Researcher: The target is a GrpB family protein from the Vibrio harveyi group, possibly just one domain of it, and the binder is a 64-residue miniprotein.

Target sequence: MNNNLGLKKGTVSIVPFGTEFKRYYIEKEEKINKILSGLTYYIEHIGSTSISNFEGKPIIDIVIGIDDIQQVEIYTRKLEKIGYISHGFLKGAGGHILSLSNNDKTTCLIHIVRYNSFKWKKYLTFRDYLNCHGQKRDSYLHEKKRLSKLYGNNREMYTKNKRSFIIKLEKESLKWNRLRYKDLQ

Starting binder: MKITRTKEIVRFQYELEDPNGEGIWVLQKIFSADVSEEEFRRQVREFRKQLEKVKDERKNAFPY

The predicted pose of the binder on its target:
């Protein structure tokens, strides 16, 4: 039983991520691997729960990369059989989001994108950047707590006002990743 | 909600802005136009239920 996994819809919660969150990811991944058996895909733990010594919303974020985004319905139909709800597709950029909920709480989000696309790299780079940069991780956590106090349970305002900080951090992570690659050559 | 009916297909479509500014999310359903009006109305009701469920789920659909 996942006692501390899940966020009541429309609310704001910042919880510390104990080691059990890696186990929650593994359990979700195992069910996904079973239902997608025989298909080609790449799967990674992403988002706040994939970052060491961190806090945030208690929802597992997963990215699935597939070779041909035009075939995404094959994947979403199978994931729906194990309880995920598809939110549709993103015009132009490609990609799908599915969510898994238990009662009124969201426990998992799956992001399906083209493997090695910009979005695939962005998700992984953001994770890796924060895992490698404790001061940036602490700054982001401080901002989340500040906004949580300022907006309380107003999820929409919390998310809206956090957006600019996330965009700045994403830009820093992508710059870091480019410079990291350039320095190795 | 947008409904398009041709001789061959019926398409239901609803668009949602991405809260992170990455574009427009599209929920759609496409089925054969060769259906009774009763079946068409049933499909409308089901899509509306699906849409409300998706709207509720999207309250938490941010990766950060």
């Amino acid at each position: 039983m996942n006692n501390n996994l899940g966020l009541k819809k429309g609310t704001v919660s910042i919880v510390p991520f104990g080691t059990e969150f890696k186990r929650y990811y593994i359990e979700k991944e195992e069910k996904i691997n079973k239902i997608l058996s025989g298909l080609t895909y790449y799967i990674e733990h992403i988002g706040s729960t994939s970052i060491s010594n961190f806090e945030g919303k208690p929802i597992i974020d997963i990215v699935i990369g597939i070779d041909d985004i035009q075939q995404v319905e094959i994947y979403t139909r199978k994931l729906e059989k194990i309880g995920y709800i598809s939110h549709g597709f993103l015009k132009g950029a490609g990609g799908h989001i599915l969510s898994l909920s238990n009662n009124d709480k969201t426990t998992c989000l799956i992001h399906i994108v083209r493997y090695n696309s910009f979005k695939w790299k962005k998700y992984l780079t953001f994770r890796d950047y924060l895992n490698c940069h404790g001061q940036k991780r602490d700054s982001y956590l401080h901002e989340k707590k500040r906004l949580s106090k300022l907006y309380g349970n107003n999820r929409e305002m919390y998310t809206k006002n956090k957006r600019s900080f996330i965009i700045k951090l994403e830009k820093e992570s992508l710059k870091w990743n480019r410079l990291r690659y350039k320095d190795l050559q | 909600m947008k409904i398009t009916r041709t001789k061959e297909i019926v398409r239901f479509q609803y668009e949602l802005e991405d809260p992170n500014g990455e574009g427009i999310w599209v929920l759609q359903k496409i089925f054969s136009a060769d259906v009774s009006e009763e079946e068409f109305r049933r499909q409308v009701r089901e899509f509306r239920k699906q849409l409300e469920k998706v709207k509720d789920e999207r309250k938490n659909a941010f990766p950060y």

What is the site like?

Modeller: It spans strands, loops and helices. A binder strand pairs with the target's backbone at F89 and K91, the binder's helix lies by target H87 and K9, and its tail reaches toward target Y123 and F126. All structures and binding outcomes here are computed, not measured.

Researcher: The first candidate has K59→Y. The binder's lysine sits in the helix, against target K9 and G10. Is it predicted to bind less well than the start?

Modeller: No, far better, and it becomes the working design. The tyrosine lies against target R155, E156 and T159. It probably helps by covering that patch with a broad ring and removing a positive charge beside K9. The binder's tail also resettles, bringing Y64 against target I46, G47 and I51.

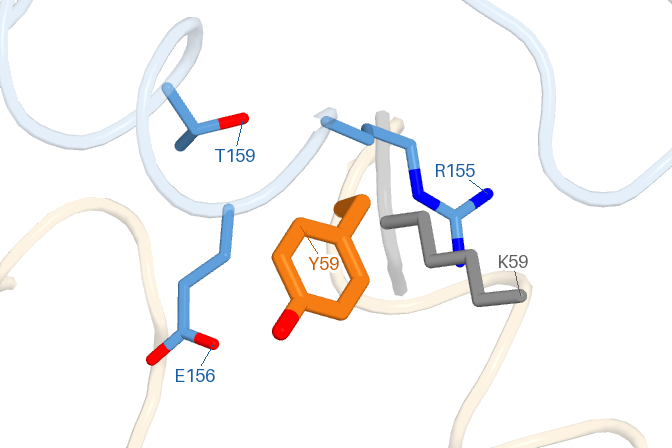
K59→Y by target R155, E156 and T159, with the old binder laid onto the new pose, the old side chain gray, the new one orange and target residues blue. Throughout, dashed lines are the polar contacts of just the one model drawn; the text goes by what most predictions agree on, which may be fewer bonds.

Researcher: Is predicted binding gained or reduced with V54→N? That helix valine rests on target H87.

Modeller: Reduced, so the valine stays. Asparagine still touches H87, but binder E22 leaves target L90 and Q50 loses its hydrogen bond to target S86. A polar amide may be a poor match for the histidine ring here.

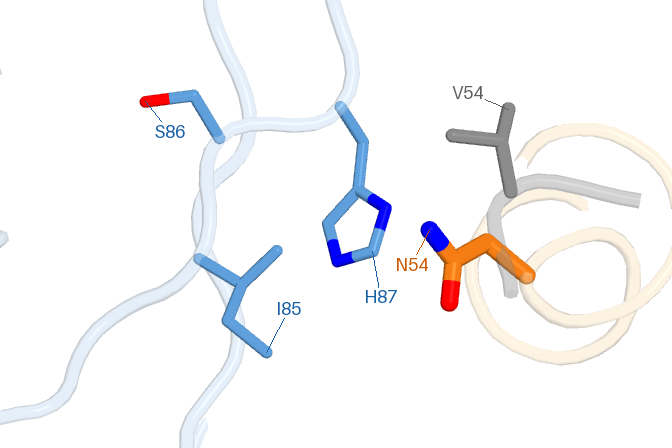
V54→N beside target I85, S86 and H87.

Researcher: Take L27→Y, Q28→E and Y64→F together. On the binder strand, L27 touches target H87 and Q28 touches F89. The terminal Y64 sits in a pocket, hydrogen bonding to the backbone of target G47, Y123 and R127. Is this a predicted improvement?

Modeller: No, a step backward. Y27 adds contact with target G88, but E28 lets go of F89. F64 fills the pocket yet lacks the hydroxyl for those hydrogen bonds. Either loss could matter.

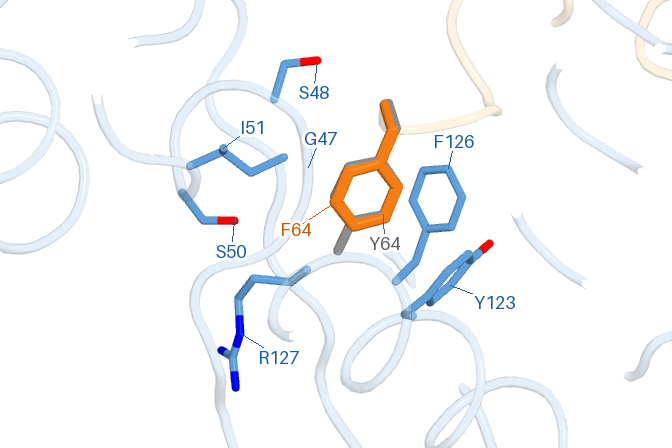
Y64→F among target G47, I51, Y123, F126 and R127.

Researcher: What do N20→W, K53→S and P63→K do to predicted affinity? Binder N20 grazes target T159 and R163, and K53 touches I85. P63 nestles among target I46, D61, H111 and Y123, with a backbone hydrogen bond to S48.

Modeller: They reduce it sharply. W20 lies against target T159 and R163, and S53 hydrogen bonds to K9. K63 abandons the proline's niche for a salt bridge with target E170, close to the like charge of K122. Emptying that niche is a plausible cause, though it isn't isolated.

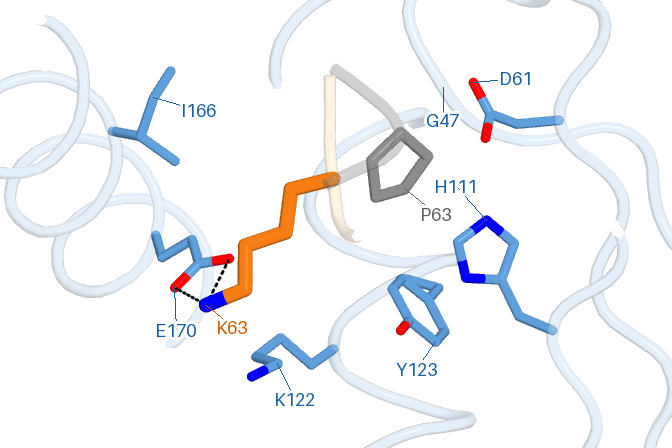
P63→K with target D61, H111, K122, Y123 and E170.

Researcher: Binder G23 is in a loop and just brushes target L90. Would G23→K be expected to bind less well than the working design?

Modeller: Yes, far less well. The lysine finds no lasting partner, and neighbouring E22 loses target L90 and its salt bridges to K119 and K122. The loop may need glycine's backbone freedom, and positive charge near those lysines could add to the cost.

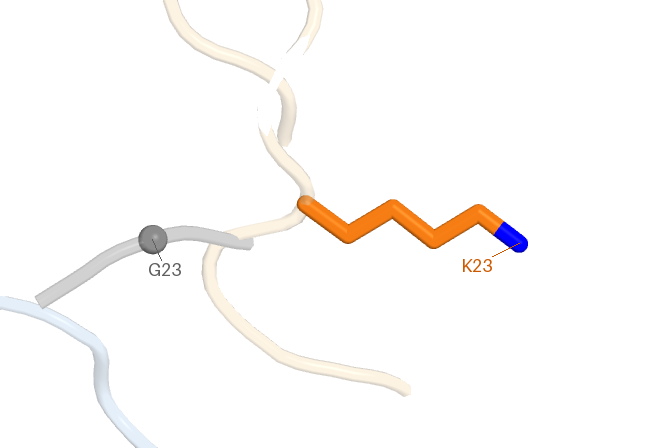
G23→K, with the old binder laid onto the new pose and no target residue close enough to draw.

Researcher: Next are E57→W, F62→H and Y64→M. Binder E57 forms a salt bridge with target K9 and a hydrogen bond with T106, F62 rests on F126 and I166, and Y64 fills its pocket. Is modelled binding gained or reduced?

Modeller: Greatly reduced. W57 holds only target H87. H62 keeps the old contacts and adds a hydrogen bond to target E170, while M64 stays in the pocket with most of the hydrogen bonding gone. The polar links lost at 57 and 64 seem the likeliest causes.

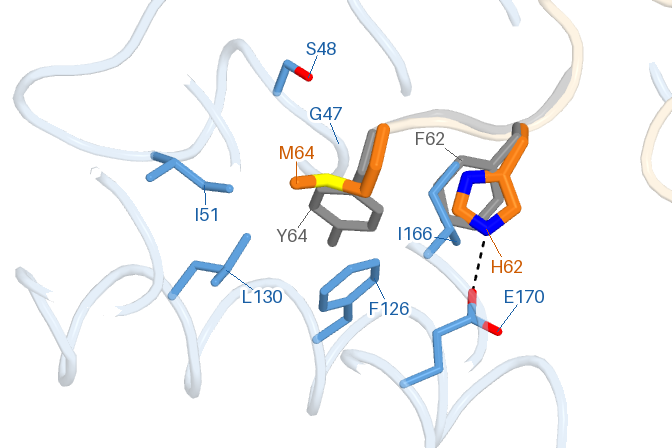
Y64→M and F62→H near target G47, I51, F126, I166 and E170.

Researcher: Are E15→D, E22→Y and D56→E predicted to improve on the working design? All three binder acids form salt bridges: E15 with target K91, E22 with K119 and K122, and D56 with R155.

Modeller: No, they set it back. The shorter D15 no longer holds K91. Y22 trades its salt bridges for hydrogen bonds to target A93 and E170, while E56 keeps the bridge to R155. Together they suggest that acids able to reach the target's lysines are worth keeping.

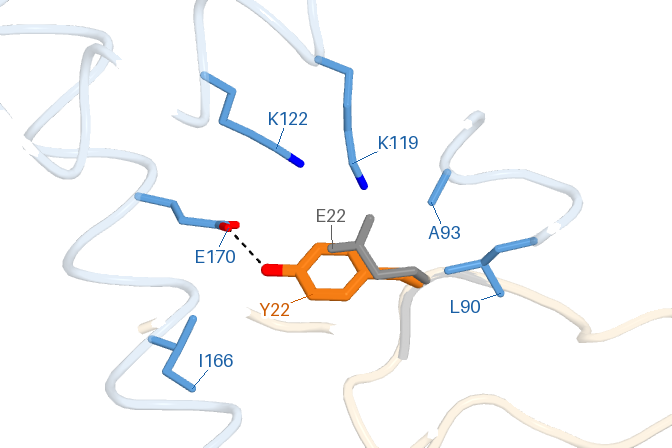
E22→Y with target L90, A93, K119, K122 and E170.

Researcher: What does G23→A, at the binder glycine skimming target L90, do to computed affinity?

Modeller: It lowers it. Alanine makes fuller contact with L90, but binder I24 loses its packing against target K91, and W25 loses F89 while gaining H87. Since both alanine and lysine fare worse, I infer that a side chain here disturbs the way the loop leads into the strand.

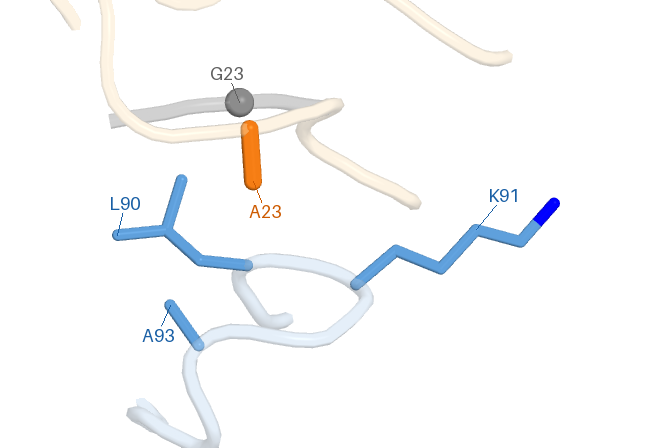
G23→A beside target L90, K91 and A93.

Researcher: In the same loop come P19→E, N20→D and E22→S. Binder P19 and N20 lightly touch target T159, N20 also R163, and E22 bridges to K119 and K122. Is this candidate predicted to bind less well?

Modeller: Yes, less well. E19 forms salt bridges with target K57 and R155, D20 forms one with R163, and S22 hydrogen bonds to R163. But the bridges to K119 and K122 go, and binder D56 loses target K9 and G10. The new charge pairs apparently don't repay what is displaced.

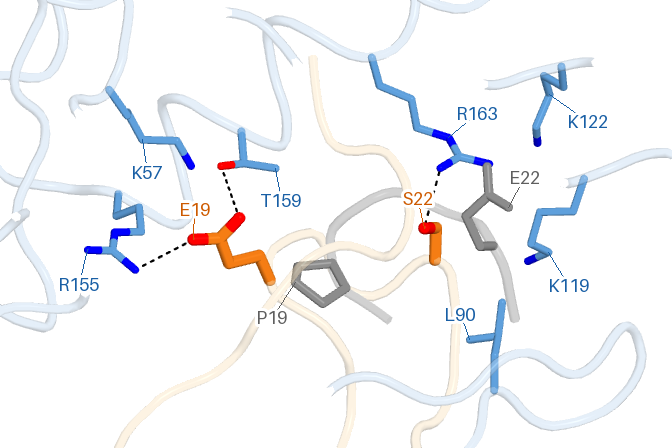
P19→E and E22→S with target K57, K119, K122, R155, T159 and R163.

Researcher: Consider V26→W, V54→N and P63→Q. Binder V26 pairs with the backbone of target F89, V54 rests on H87, and P63 occupies its niche by H111. Is predicted binding gained or reduced?

Modeller: Heavily reduced, and the model can't place the binder reliably. V54→N is already unfavorable alone. Bulk on the paired strand or loss of the proline may add to that, but there are no dependable contacts to check.

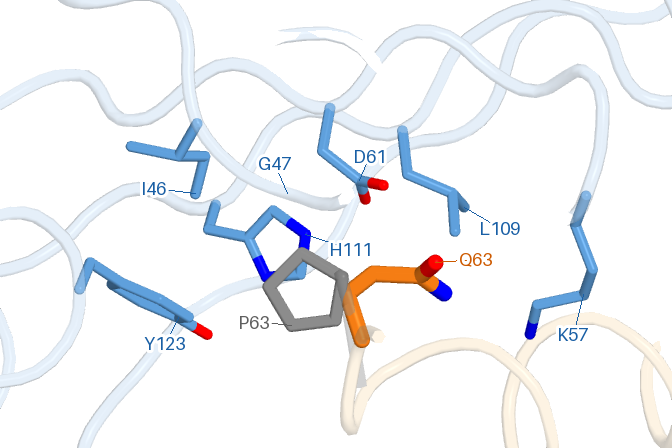
P63→Q with target I46, D61, H111 and Y123.

Researcher: And V54→A, R58→L and F62→Y? Binder V54 touches target H87, R58 has no persistent partner, and F62 lies on F126 and I166. Is that a predicted improvement?

Modeller: Yes, and this becomes the working design, with all three swaps. A54 still touches H87, and L58 stays off the target. Y62 gives up F126, keeps I166 and hydrogen bonds to target E170, while binder E57 gains a hydrogen bond to S99. The hydroxyl may help, as may leucine's liking for helices, but no swap can take the credit alone.

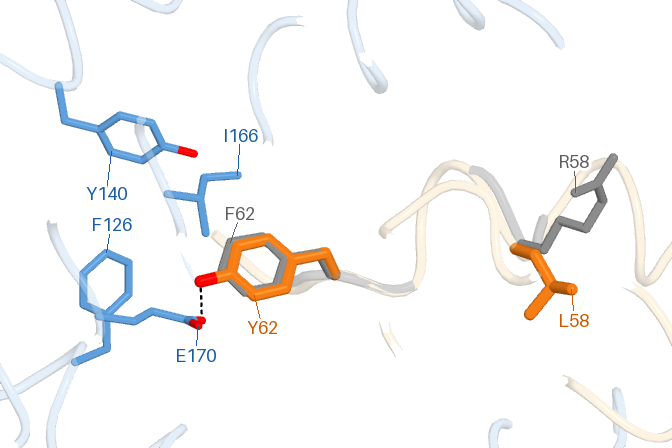
F62→Y and R58→L with target F126, Y140, I166 and E170.

Researcher: What do E22→Q, Y62→H and Y64→V do to expected affinity? Binder E22 pairs with target K119 and K122, Y62 meets I166 and E170, and Y64 is anchored in its pocket.

Modeller: They reduce it. Q22 has a hydrogen bond to K119 in place of the salt bridges. H62 still hydrogen bonds to E170, but the small V64 loses target I46, I51, Y123 and R127. A neutral 22 and an underfilled pocket could both contribute.

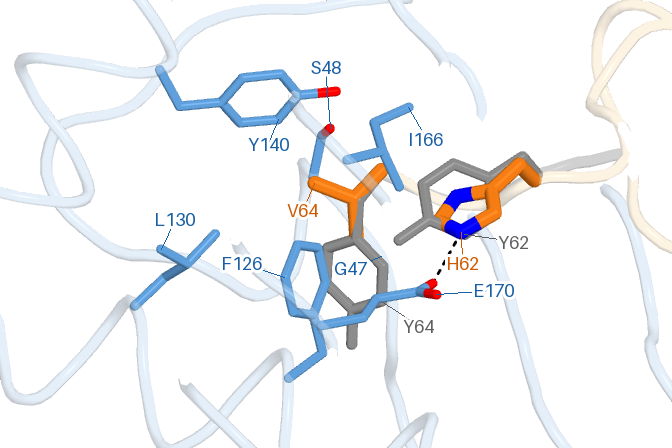
Y64→V and Y62→H near target G47, F126, Y140, I166 and E170.

Researcher: Would V26→E, D56→Y and A61→W be predicted to bind less well? Binder V26 lies against target F89 and K91, D56 bridges to R155, and A61 sits just shy of I97, L109, H111 and Y123.

Modeller: Yes, far less well, with no trustworthy binding arrangement. Tryptophan may not fit the space at 61, but this candidate also puts a charge beside F89 and removes an acid from R155, so the cause stays open.

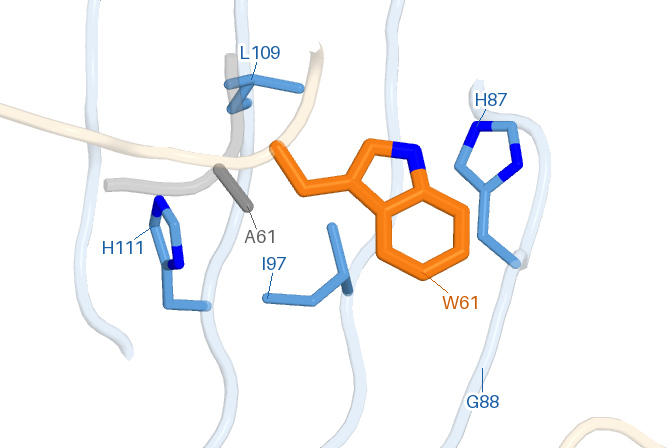
A61→W with target H87, G88, I97, L109 and H111.

Researcher: Now N20→D, I24→F and A61→S. Binder N20 skims target T159 and R163, I24 meets K91 through both backbone and side chain, and A61 faces I97 and L109. Is computed binding gained or reduced?

Modeller: Much reduced. D20 makes a backbone hydrogen bond to R163, F24 keeps only the backbone link to K91, and S61 still makes just glancing contact. Binder Q28, E57 and N60 also lose some packing. A hydroxyl may be unwelcome in the greasy space at 61, but the contacts don't fully explain so large a drop.

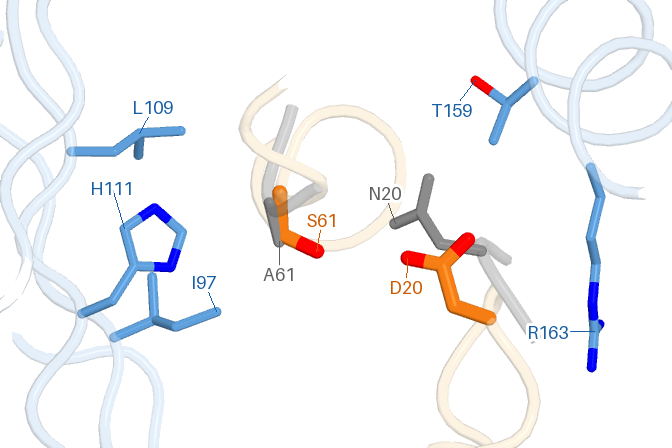
A61→S and N20→D with target I97, L109, H111, T159 and R163.

Researcher: Are W25→K, Y59→F and P63→Q a predicted improvement? Binder W25 covers target G88, F89, L90 and I97, Y59 lies along R155, E156 and T159, and P63 sits by H111 and Y123.

Modeller: No, a long step backward, and the binder's position becomes uncertain. Lysine on the tryptophan's hydrophobic patch looks costly, as does losing the proline. This says little about the hydroxyl of Y59.

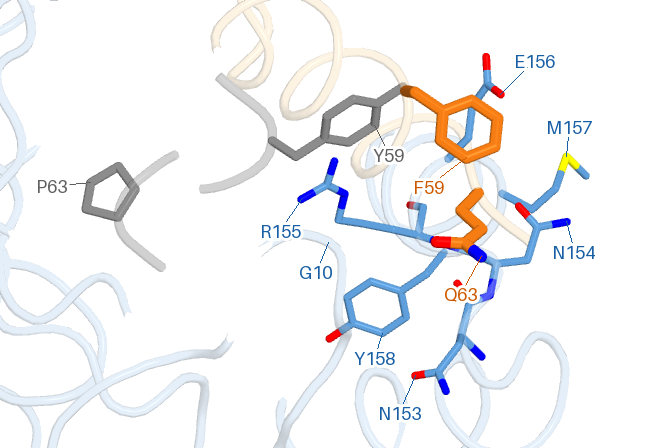
P63→Q and Y59→F, with the variant laid onto the earlier design's pose and target G10, R155, E156 and Y158 drawn.

Researcher: What does W25→L alone do to predicted affinity, at the binder tryptophan spanning target G88 to L90 and I97?

Modeller: It cuts it sharply, again leaving no reliable placement. Leucine is hydrophobic too, so the patch probably needs the broad, flat ring that both leucine and lysine lack.

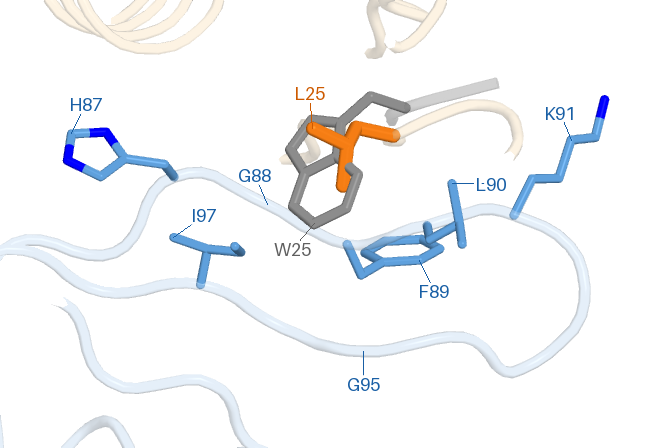
W25→L, with the variant laid onto the earlier design's pose, by target G88, F89, L90 and I97.

Researcher: Which design comes out best overall?

Modeller: The one carrying V54→A, R58→L, K59→Y and F62→Y. It is predicted to bind far better than the start, with a confidently modelled interface.

Final binder: MKITRTKEIVRFQYELEDPNGEGIWVLQKIFSADVSEEEFRRQVREFRKQLEKAKDELYNAYPY

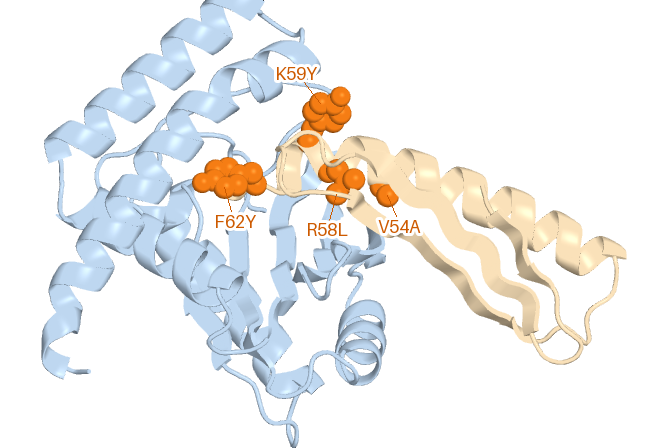
The whole final complex, target pale blue and binder pale orange, with side chains that differ from the start as orange spheres.

Researcher: So what does this target want from a binder?

Modeller: The predictions favor a strand paired with target F89 and K91, with glycine at binder position 23 and tryptophan at 25, and tyrosine at 59 against target R155, E156 and T159. Single swaps support those three residues.

With less certainty, since the swaps come in groups, they favor keeping I24, V26 and a small A61, and a tail with Y62 reaching target E170, P63 in its niche and Y64 filling and hydrogen bonding to its pocket. The same goes for a small nonpolar residue at 54 and acids at 15, 22, 56 and 57 facing the target's lysines and R155.

They disfavor a side chain at 23, a smaller residue at 25, asparagine at 54, and new contacts that come at the cost of these anchors.